# Fitting a nanobody to an anti-sigma factor antagonist

How do you grip a surface that offers mostly hydrocarbon and small polar groups, with little charge to pair against? That is the problem at this largely helical site on an anti-sigma factor antagonist from a Verrucomicrobiota bacterium. Nothing here is measured in a lab: structures and outcomes alike are computed.

Here is our target: MQIIVKKKDPAIILSIHGHFNAGDAPEFERIFNQHLDAGERRFVLNMAELTLINSAGLCSILATAKKIKERDGNLVVCALQGEALKVFEISGFTALFSLYPTEAAALKQV

And here is our starting nanobody: DVQLQESGGGLVQAGGSLRLSCAASGSTSSVNLFGWWRQAPGKEREFVARIWRDGSTGLADSVKGRFTISIDSAENTLALQMNRLKPEDTAVYYCFALDSNSYWGQGTQVTVSS

Backbone model:
């Protein structure tokens, strides 16, 4: 897994590349915690390059979303597709997040 | 490779209760997310509930306050306690387990009579 971080005021965009599994959760959570502790409150999770995610990865995303909400922040998701979309659908995650087809659309609503 | 078998379905009067069970076997130790979907006659499948092995849960709005999901890790069994049942809860209930792959049971019928 690779995470690319961009800032487009007022948001932080995290683009997830590759496979998100249990071994990747600490790095994902660490990056969010660093930005959250630095005062950032508006986050876009870009899934365009996410090819595979398992239940441990879903758990990590949910835990992160809860922490952001506890600090009055917002997390939106964009460009979810393929097998990752199926996993989100089966788990009921599509009802938990604001989902947008593109990063541009997500930035208008974060 | 995970095998799932539901049980506990049946006929119950409106306002009654049922408890569904789902026995999981096979390669279950790496699977951390379980849950239930249902499908009423002539309708699309809908999400009911999910549970993580750590006990964290999520329920569909239509069942919050009436249904409770639980897991017994020692026995690899998933349970759905359904209280204050309504005729609209009539459906085939499917247990699922989720990692990168999804695993499904064959379903158990729940019929709620008015």
């Amino acid at each position: 897994m690779q995470i690319i971080v961009k800032k487009k005021d007022p948001a932080i965009i995290l683009s997830i590349h590759g496979h998100f599994n249990a071994g990747d959760a600490p790095e994902f959570e660490r990056i969010f915690n660093q930005h959250l502790d630095a005062g950032e409150r508006r986050f876009v999770l870009n899934m365009a390059e996410l090819t595979l995610i398992n239940s441990a990865g879903l758990c990590s995303i949910l835990a992160t979303a809860k922490k952001i909400k506890e600090r009055d922040g917002n997390l939106v998701v964009c460009a979810l597709q393929g097998e990752a979309l199926k996993v989100f659908e089966i788990s009921g995650f599509t009802a938990l997040f604001s989902l947008y087809p593109t990063e541009a659309a997500a930035l208008k609503q974060v | 490779d995970v095998q799932l078998q539901e049980s506990g379905g049946g006929l119950v009067q409106a306002g009654g209760s049922l408890r569904l069970s789902c026995a999981a076997s096979g390669s279950t130790s790496s699977v951390n997310l379980f849950g239930w979907w249902r499908q009423a006659p002539g309708k699309e499948r809908e999400f009911v509930a999910r549970i993580w092995r750590d006990g964290s849960t999520g329920l569909a709005d239509s069942v919050k306050g009436r249904f409770t999901i639980s897991i017994d890790s020692a026995e690899n069994t998933l349970a759905l306690q359904m209280n204050r049942l309504k005729p609209e809860d009539t459906a085939v209930y499917y247990c699922f387990a989720l990692d990168s792959n999804s695993y499904w049971g064959q379903g158990t019928q729940v019929t709620v009579s008015s």

Numbering runs sequentially along each chain, without an antibody scheme. Replacements always belong to the binder, and I flag target residues as such. Each design is compared with the reference, the best so far, which is initially the starting nanobody.

## 1. F96Y/S100K/S102G

The binder bearing F96Y/S100K/S102G is predicted to engage the target less tightly than the reference does. In CDR3, F96 and S102 originally lean against target I90, and S100 meets target L52. No reliable pose emerges, and we cannot separate the effects of the added hydroxyl, charge and flexibility.

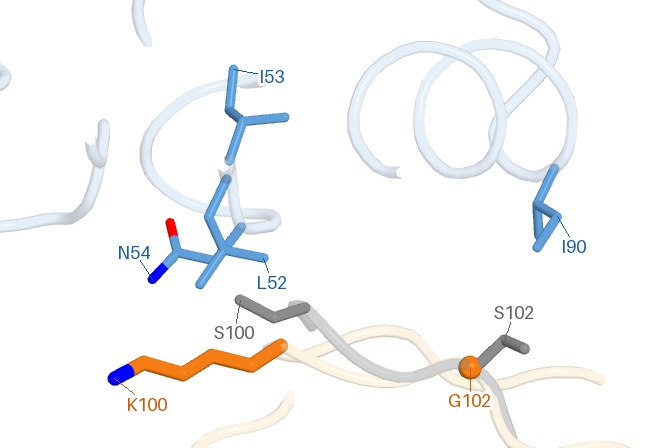
S100K and S102G are laid onto the earlier pose near target L52 and I90, with old side chains gray, new ones orange and target residues blue. Dashes in these pictures mark polar contacts in a single prediction; a bond that most other predictions lack is treated as absent in the text.

## 2. L98F/S100D/S102L

Next to the reference, the L98F/S100D/S102L variant is predicted to bind worse. L98 in CDR3 normally touches target I90 and S91 while its backbone hydrogen-bonds to target S55. The new placement is uncertain. A ring could crowd that spot, though either accompanying replacement might be responsible.

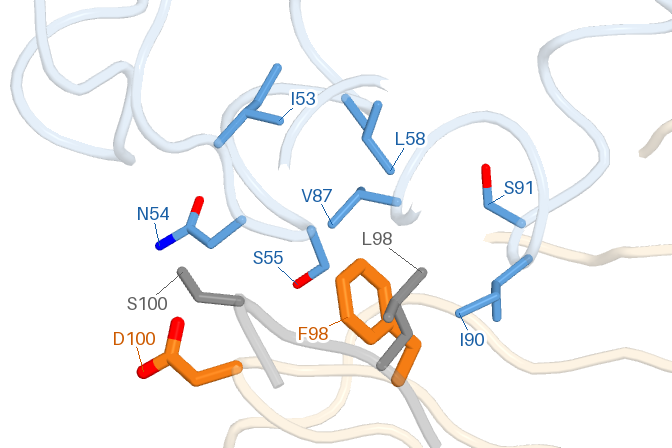
L98F and S100D appear with target S55, I90 and S91.

## 3. R50Y/F96Y/S102L

The R50Y/F96Y/S102L variant is expected to bind worse. R50 in CDR2 starts out hydrogen-bonded to the backbone of target S91 and resting against target F93. Tyrosine may fit there poorly, but with two CDR3 replacements and no dependable pose, that remains a guess.

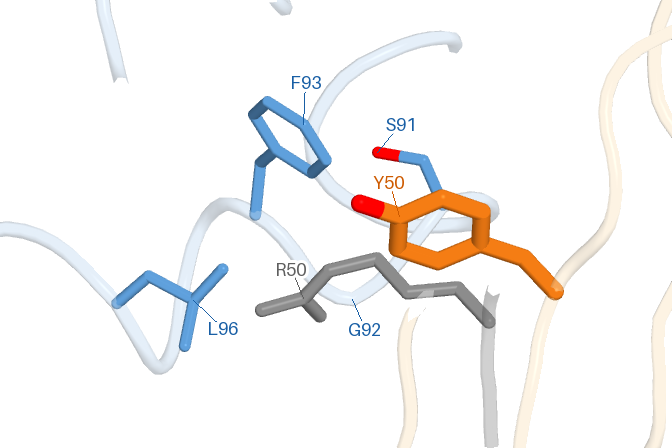
R50Y appears with target S91 and F93.

## 4. V31G/W52R/S56F

The binder bearing V31G/W52R/S56F is predicted to engage the target more tightly, and becomes our reference. In CDR2, W52 covered target L58, C59, L62 and F93. Now R52 lies along target S55 and C59, while F56, replacing a serine without steady contact, takes over target C59, L62 and F93.

In CDR1, G31 makes a new backbone hydrogen bond to target S55, and in CDR3, L98 reaches target V87. Moving the aromatic ring plausibly keeps the hydrophobic patch covered while allowing polar contact nearby, but the three replacements share the credit.

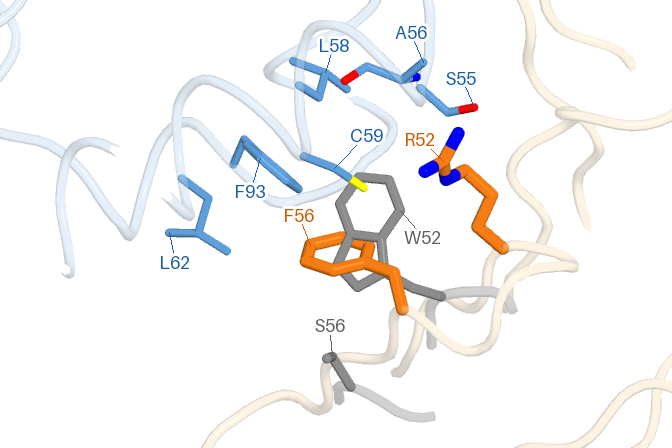
W52R and S56F appear with target S55, C59, L62 and F93.

## 5. R50H

Next to the reference, the R50H variant is predicted to bind far worse. No credible pose replaces arginine's contacts with target S91 and F93. Perhaps the rigid imidazole cannot aim a hydrogen bond at that S91 backbone.

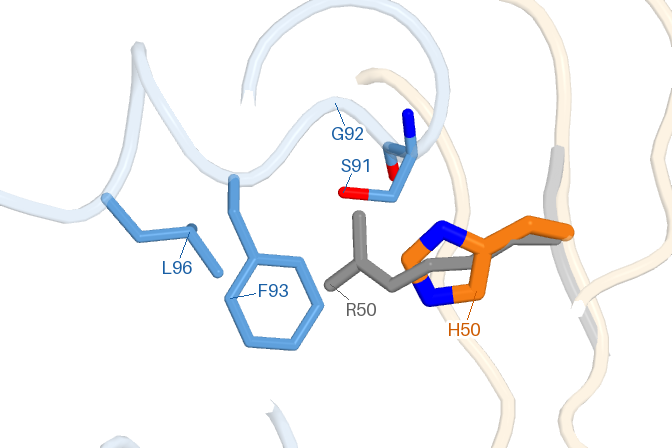
R50H is laid onto the earlier pose beside target S91 and F93.

## 6. L33E/R52Y/F96M

The L33E/R52Y/F96M variant is expected to bind far worse. Three contacts are disturbed together: L33 in CDR1 with target S55 and S91, R52 with target S55 and C59, and F96 with target I90. Burying a carboxylate at 33 could be costly, but the unresolved pose cannot confirm it.

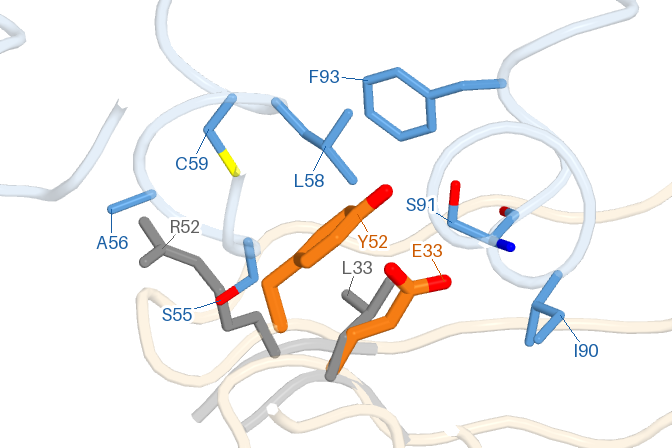
R52Y and L33E are laid onto the earlier pose near target S55, C59 and S91.

## 7. R50E

The binder bearing R50E is predicted to engage the target far less tightly, and finds no trustworthy placement. Arginine can donate a hydrogen bond to the backbone carbonyl of target S91. A glutamate side chain cannot, and its negative charge may repel that oxygen.

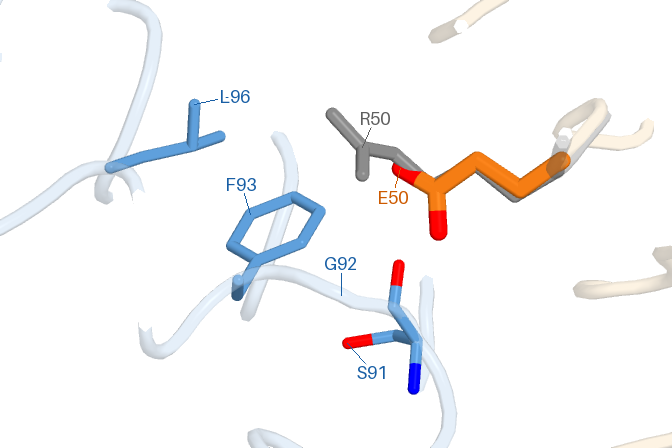
R50E is laid onto the earlier pose beside target S91 and F93.

## 8. L33N/R50K/L98I

Next to the reference, the L33N/R50K/L98I variant is predicted to bind far worse. All three original residues touch target S91, and the new arrangement is undetermined. Keeping positive charge at 50 and hydrocarbon at 98 does not protect this combination, which also makes 33 polar.

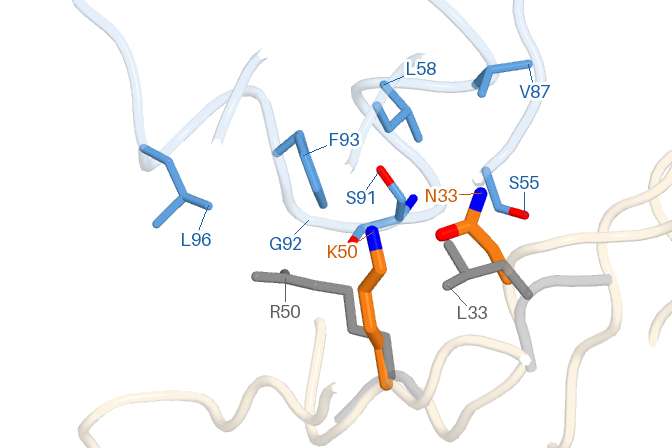
R50K and L33N are laid onto the earlier pose near target S55, S91 and F93.

## 9. D99L

The D99L variant is expected to bind far worse, with no settled pose. Yet D99 only grazes target I53, N54 and V87, so its contacts do not explain the loss. It may help shape CDR3.

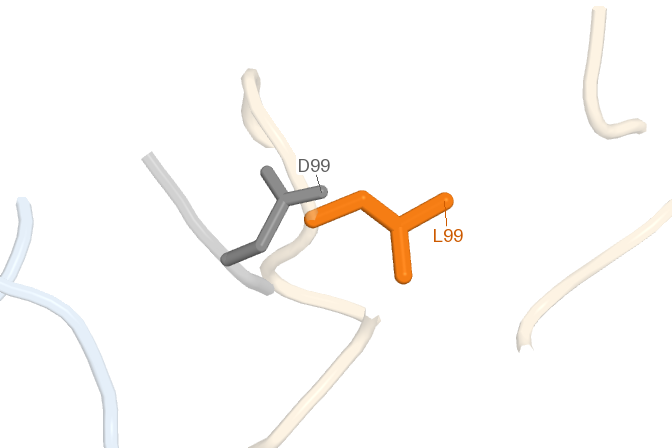
D99L is laid onto the earlier pose, with no target residue close enough to draw.

## 10. S100A

The binder bearing S100A is predicted to engage the target about as tightly as the reference does. Serine rests against target L52, whereas alanine merely brushes target L52, I53, N54 and V87. The hydroxyl seems dispensable, but we keep serine.

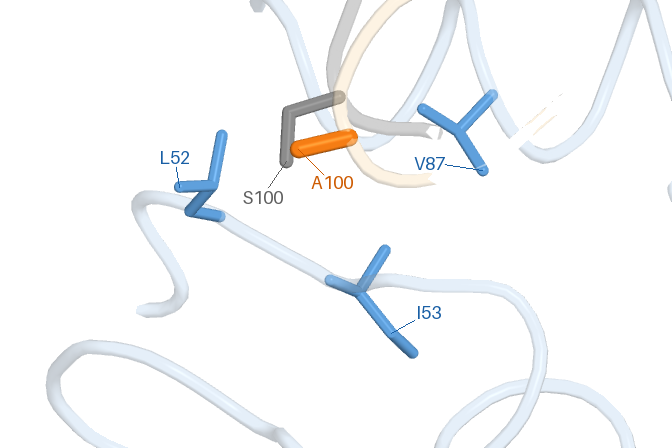
S100A appears with target L52, I53 and V87.

## 11. L33M

Next to the reference, the L33M variant is predicted to bind better, so we carry it forward. Methionine retains leucine's contacts with target S55 and S91 and adds target F93. Its longer, flexible side chain presumably reaches the ring while remaining nonpolar.

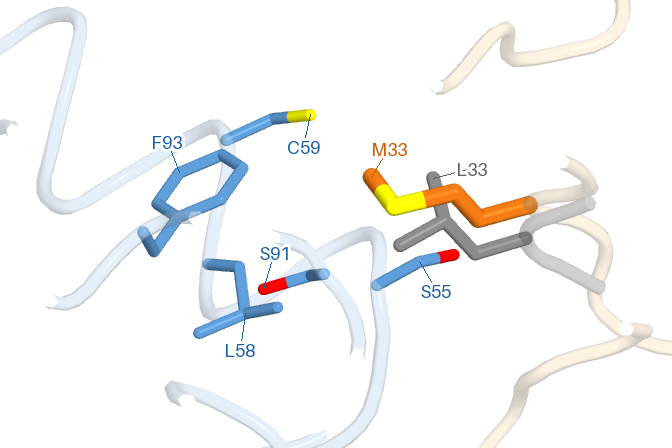
L33M appears with target S55, S91 and F93.

## 12. F96W

The F96W variant is expected to bind far worse. Phenylalanine sits against target I90, as do the binder's framework residues W37 and W104. Tryptophan yields no convincing pose, perhaps because its larger ring overfills this cluster.

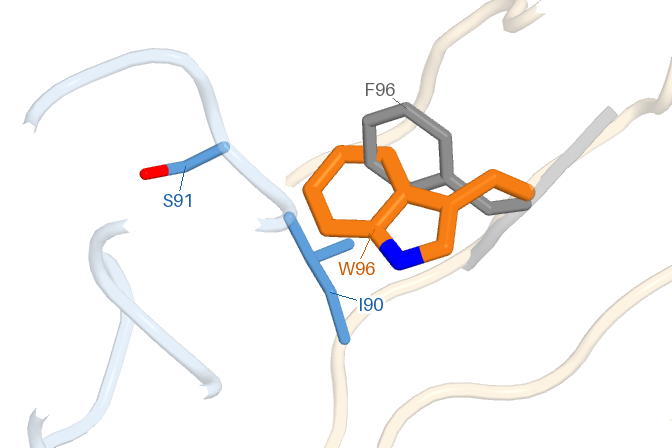
F96W is laid onto the earlier pose beside target I90 and S91.

## 13. G55E

The binder bearing G55E is predicted to engage the target more tightly, and becomes the reference. Neither residue at this CDR2 position contacts the target steadily. Elsewhere, R52 gains target A56 and the L98 backbone bonds to target S55, while M33 loses target S55 and F56 loses target F93. The benefit looks indirect, possibly through loop shape.

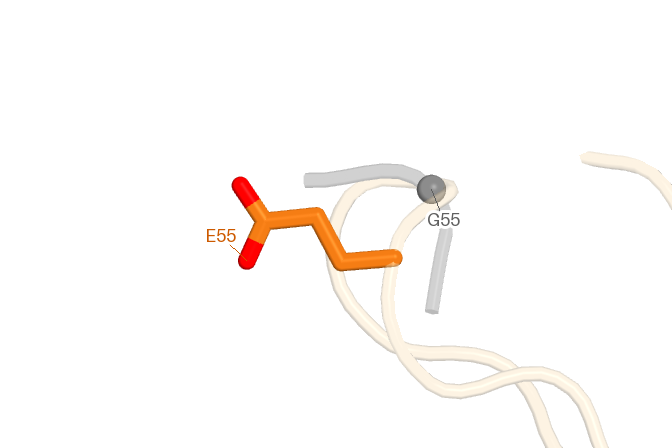
G55E appears with no target residue close enough to draw.

## 14. S30G/N32L/N101H

Next to the reference, the S30G/N32L/N101H variant is predicted to bind about equally well. Positions 30 and 101 still lack steady contact, and 32 still skims target S55. G31 and M33 regain contact with that serine without a net benefit, so the reference stays.

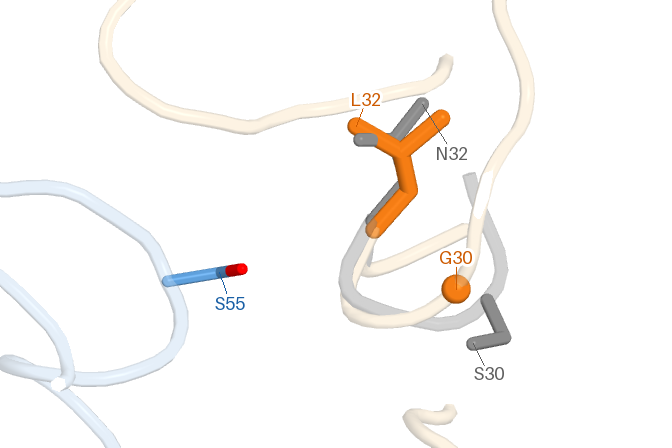
N32L and S30G appear with target S55.

## 15. L98H

The L98H variant is expected to bind far worse, and cannot be placed reliably. Leucine nestles against target V87, I90 and S91, with its backbone bonded to target S55. A flat, polar imidazole probably suits this largely hydrocarbon setting poorly.

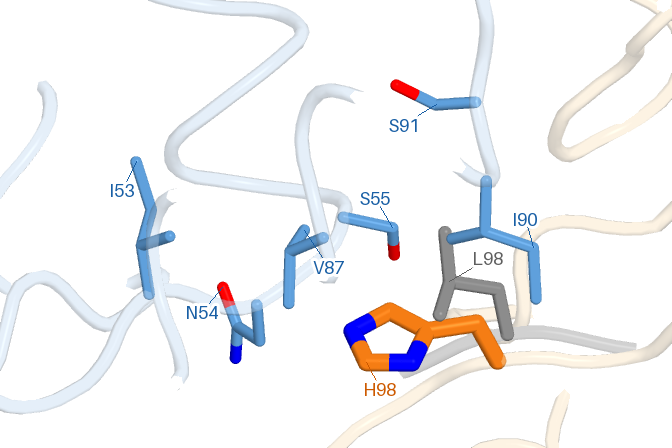
L98H appears with target S55, V87, I90 and S91.

## 16. R50S/D54G/T57K

The binder bearing R50S/D54G/T57K is predicted to engage the target about as tightly as the reference, which we keep. S50 loses target F93 but preserves the hydrogen bond to the backbone of target S91. Positions 54 and 57 make no steady contact before or after.

Meanwhile, F56 shifts from target C59 to F93, M33 touches target S55, and R52 hydrogen-bonds to that serine. Arginine at 50 is thus replaceable in this combination, perhaps because its bond survives and a neighbor covers the ring.

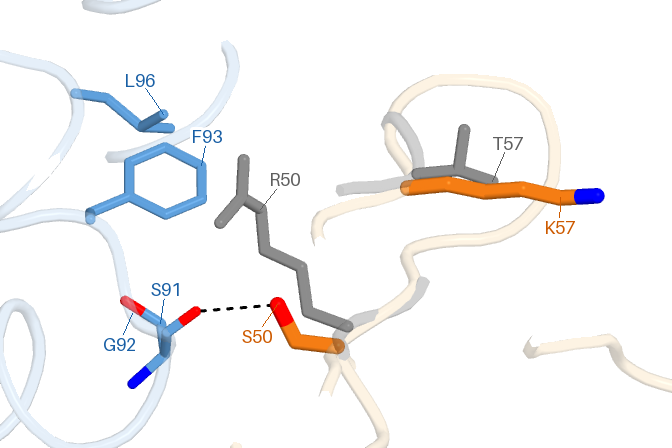
R50S and T57K appear with target S91 and F93.

## 17. F96L

Next to the reference, the F96L variant is predicted to bind far worse. Leucine still touches target I90, but W104 loses it. New contacts, from M33, W37 and S102 to target S55, E89 and I90 respectively, do not compensate. With tryptophan also disfavored, this cluster seems to need phenylalanine's particular shape.

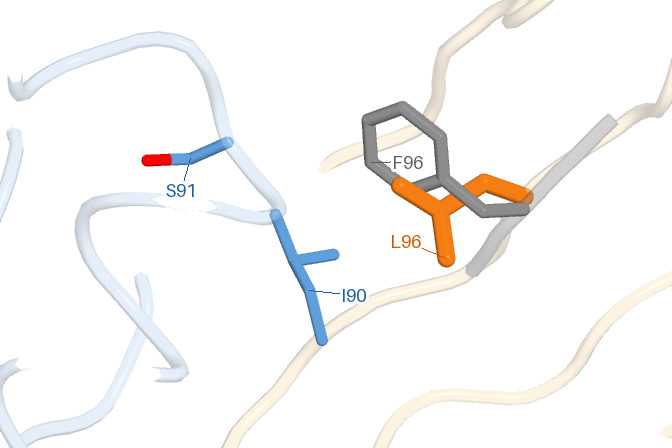
F96L appears with target I90 and S91.

## 18. N32L

The N32L variant is expected to bind about equally well. Either side chain only glances off target S55, so polarity seems to matter little here. We keep asparagine.

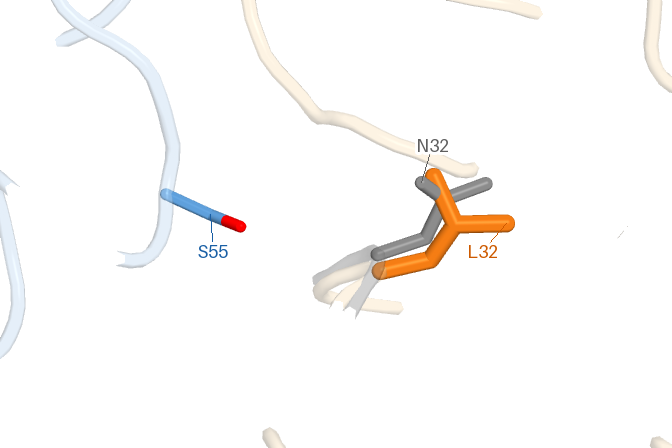
N32L appears with target S55.

## What this target wants

The best design is number 13, carrying V31G/L33M/W52R/G55E/S56F. Its modelled interface is confident, and its predicted binding is far better than the start's.

Here is its sequence: DVQLQESGGGLVQAGGSLRLSCAASGSTSSGNMFGWWRQAPGKEREFVARIRRDEFTGLADSVKGRFTISIDSAENTLALQMNRLKPEDTAVYYCFALDSNSYWGQGTQVTVSS

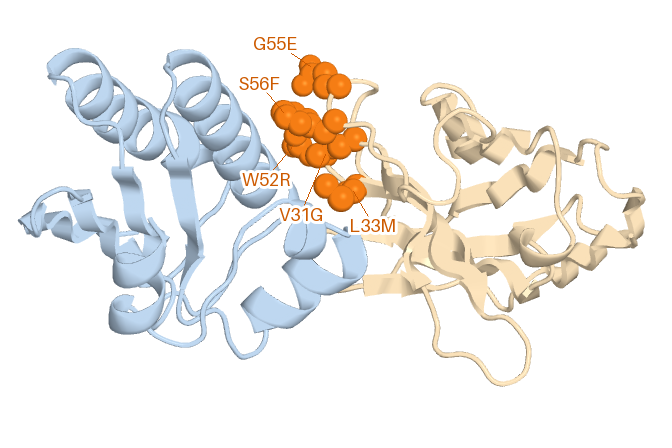
The final complex shows the target in pale blue and the binder in pale orange, with side chains changed from the start as orange spheres.

The predictions favor a closely fitted hydrophobic cluster around target I90, built from binder F96, L98, W37 and W104, with F47 against target S91 and G92. At binder 50, they favor a hydrogen bond to the backbone of target S91, from arginine or, in one combination, serine. At 33, they prefer flexible, nonpolar methionine reaching target F93.

Around target S55 and C59, they favor binder R52 and F56, supported only as a package with G31. Glutamate at binder 55 appears to help indirectly, while 32 and 100 tolerate the replacements tried alone.

They argue against resizing binder F96, putting histidine at 98, putting histidine or glutamate at 50, and exchanging D99 for leucine, however lightly that aspartate touches the target.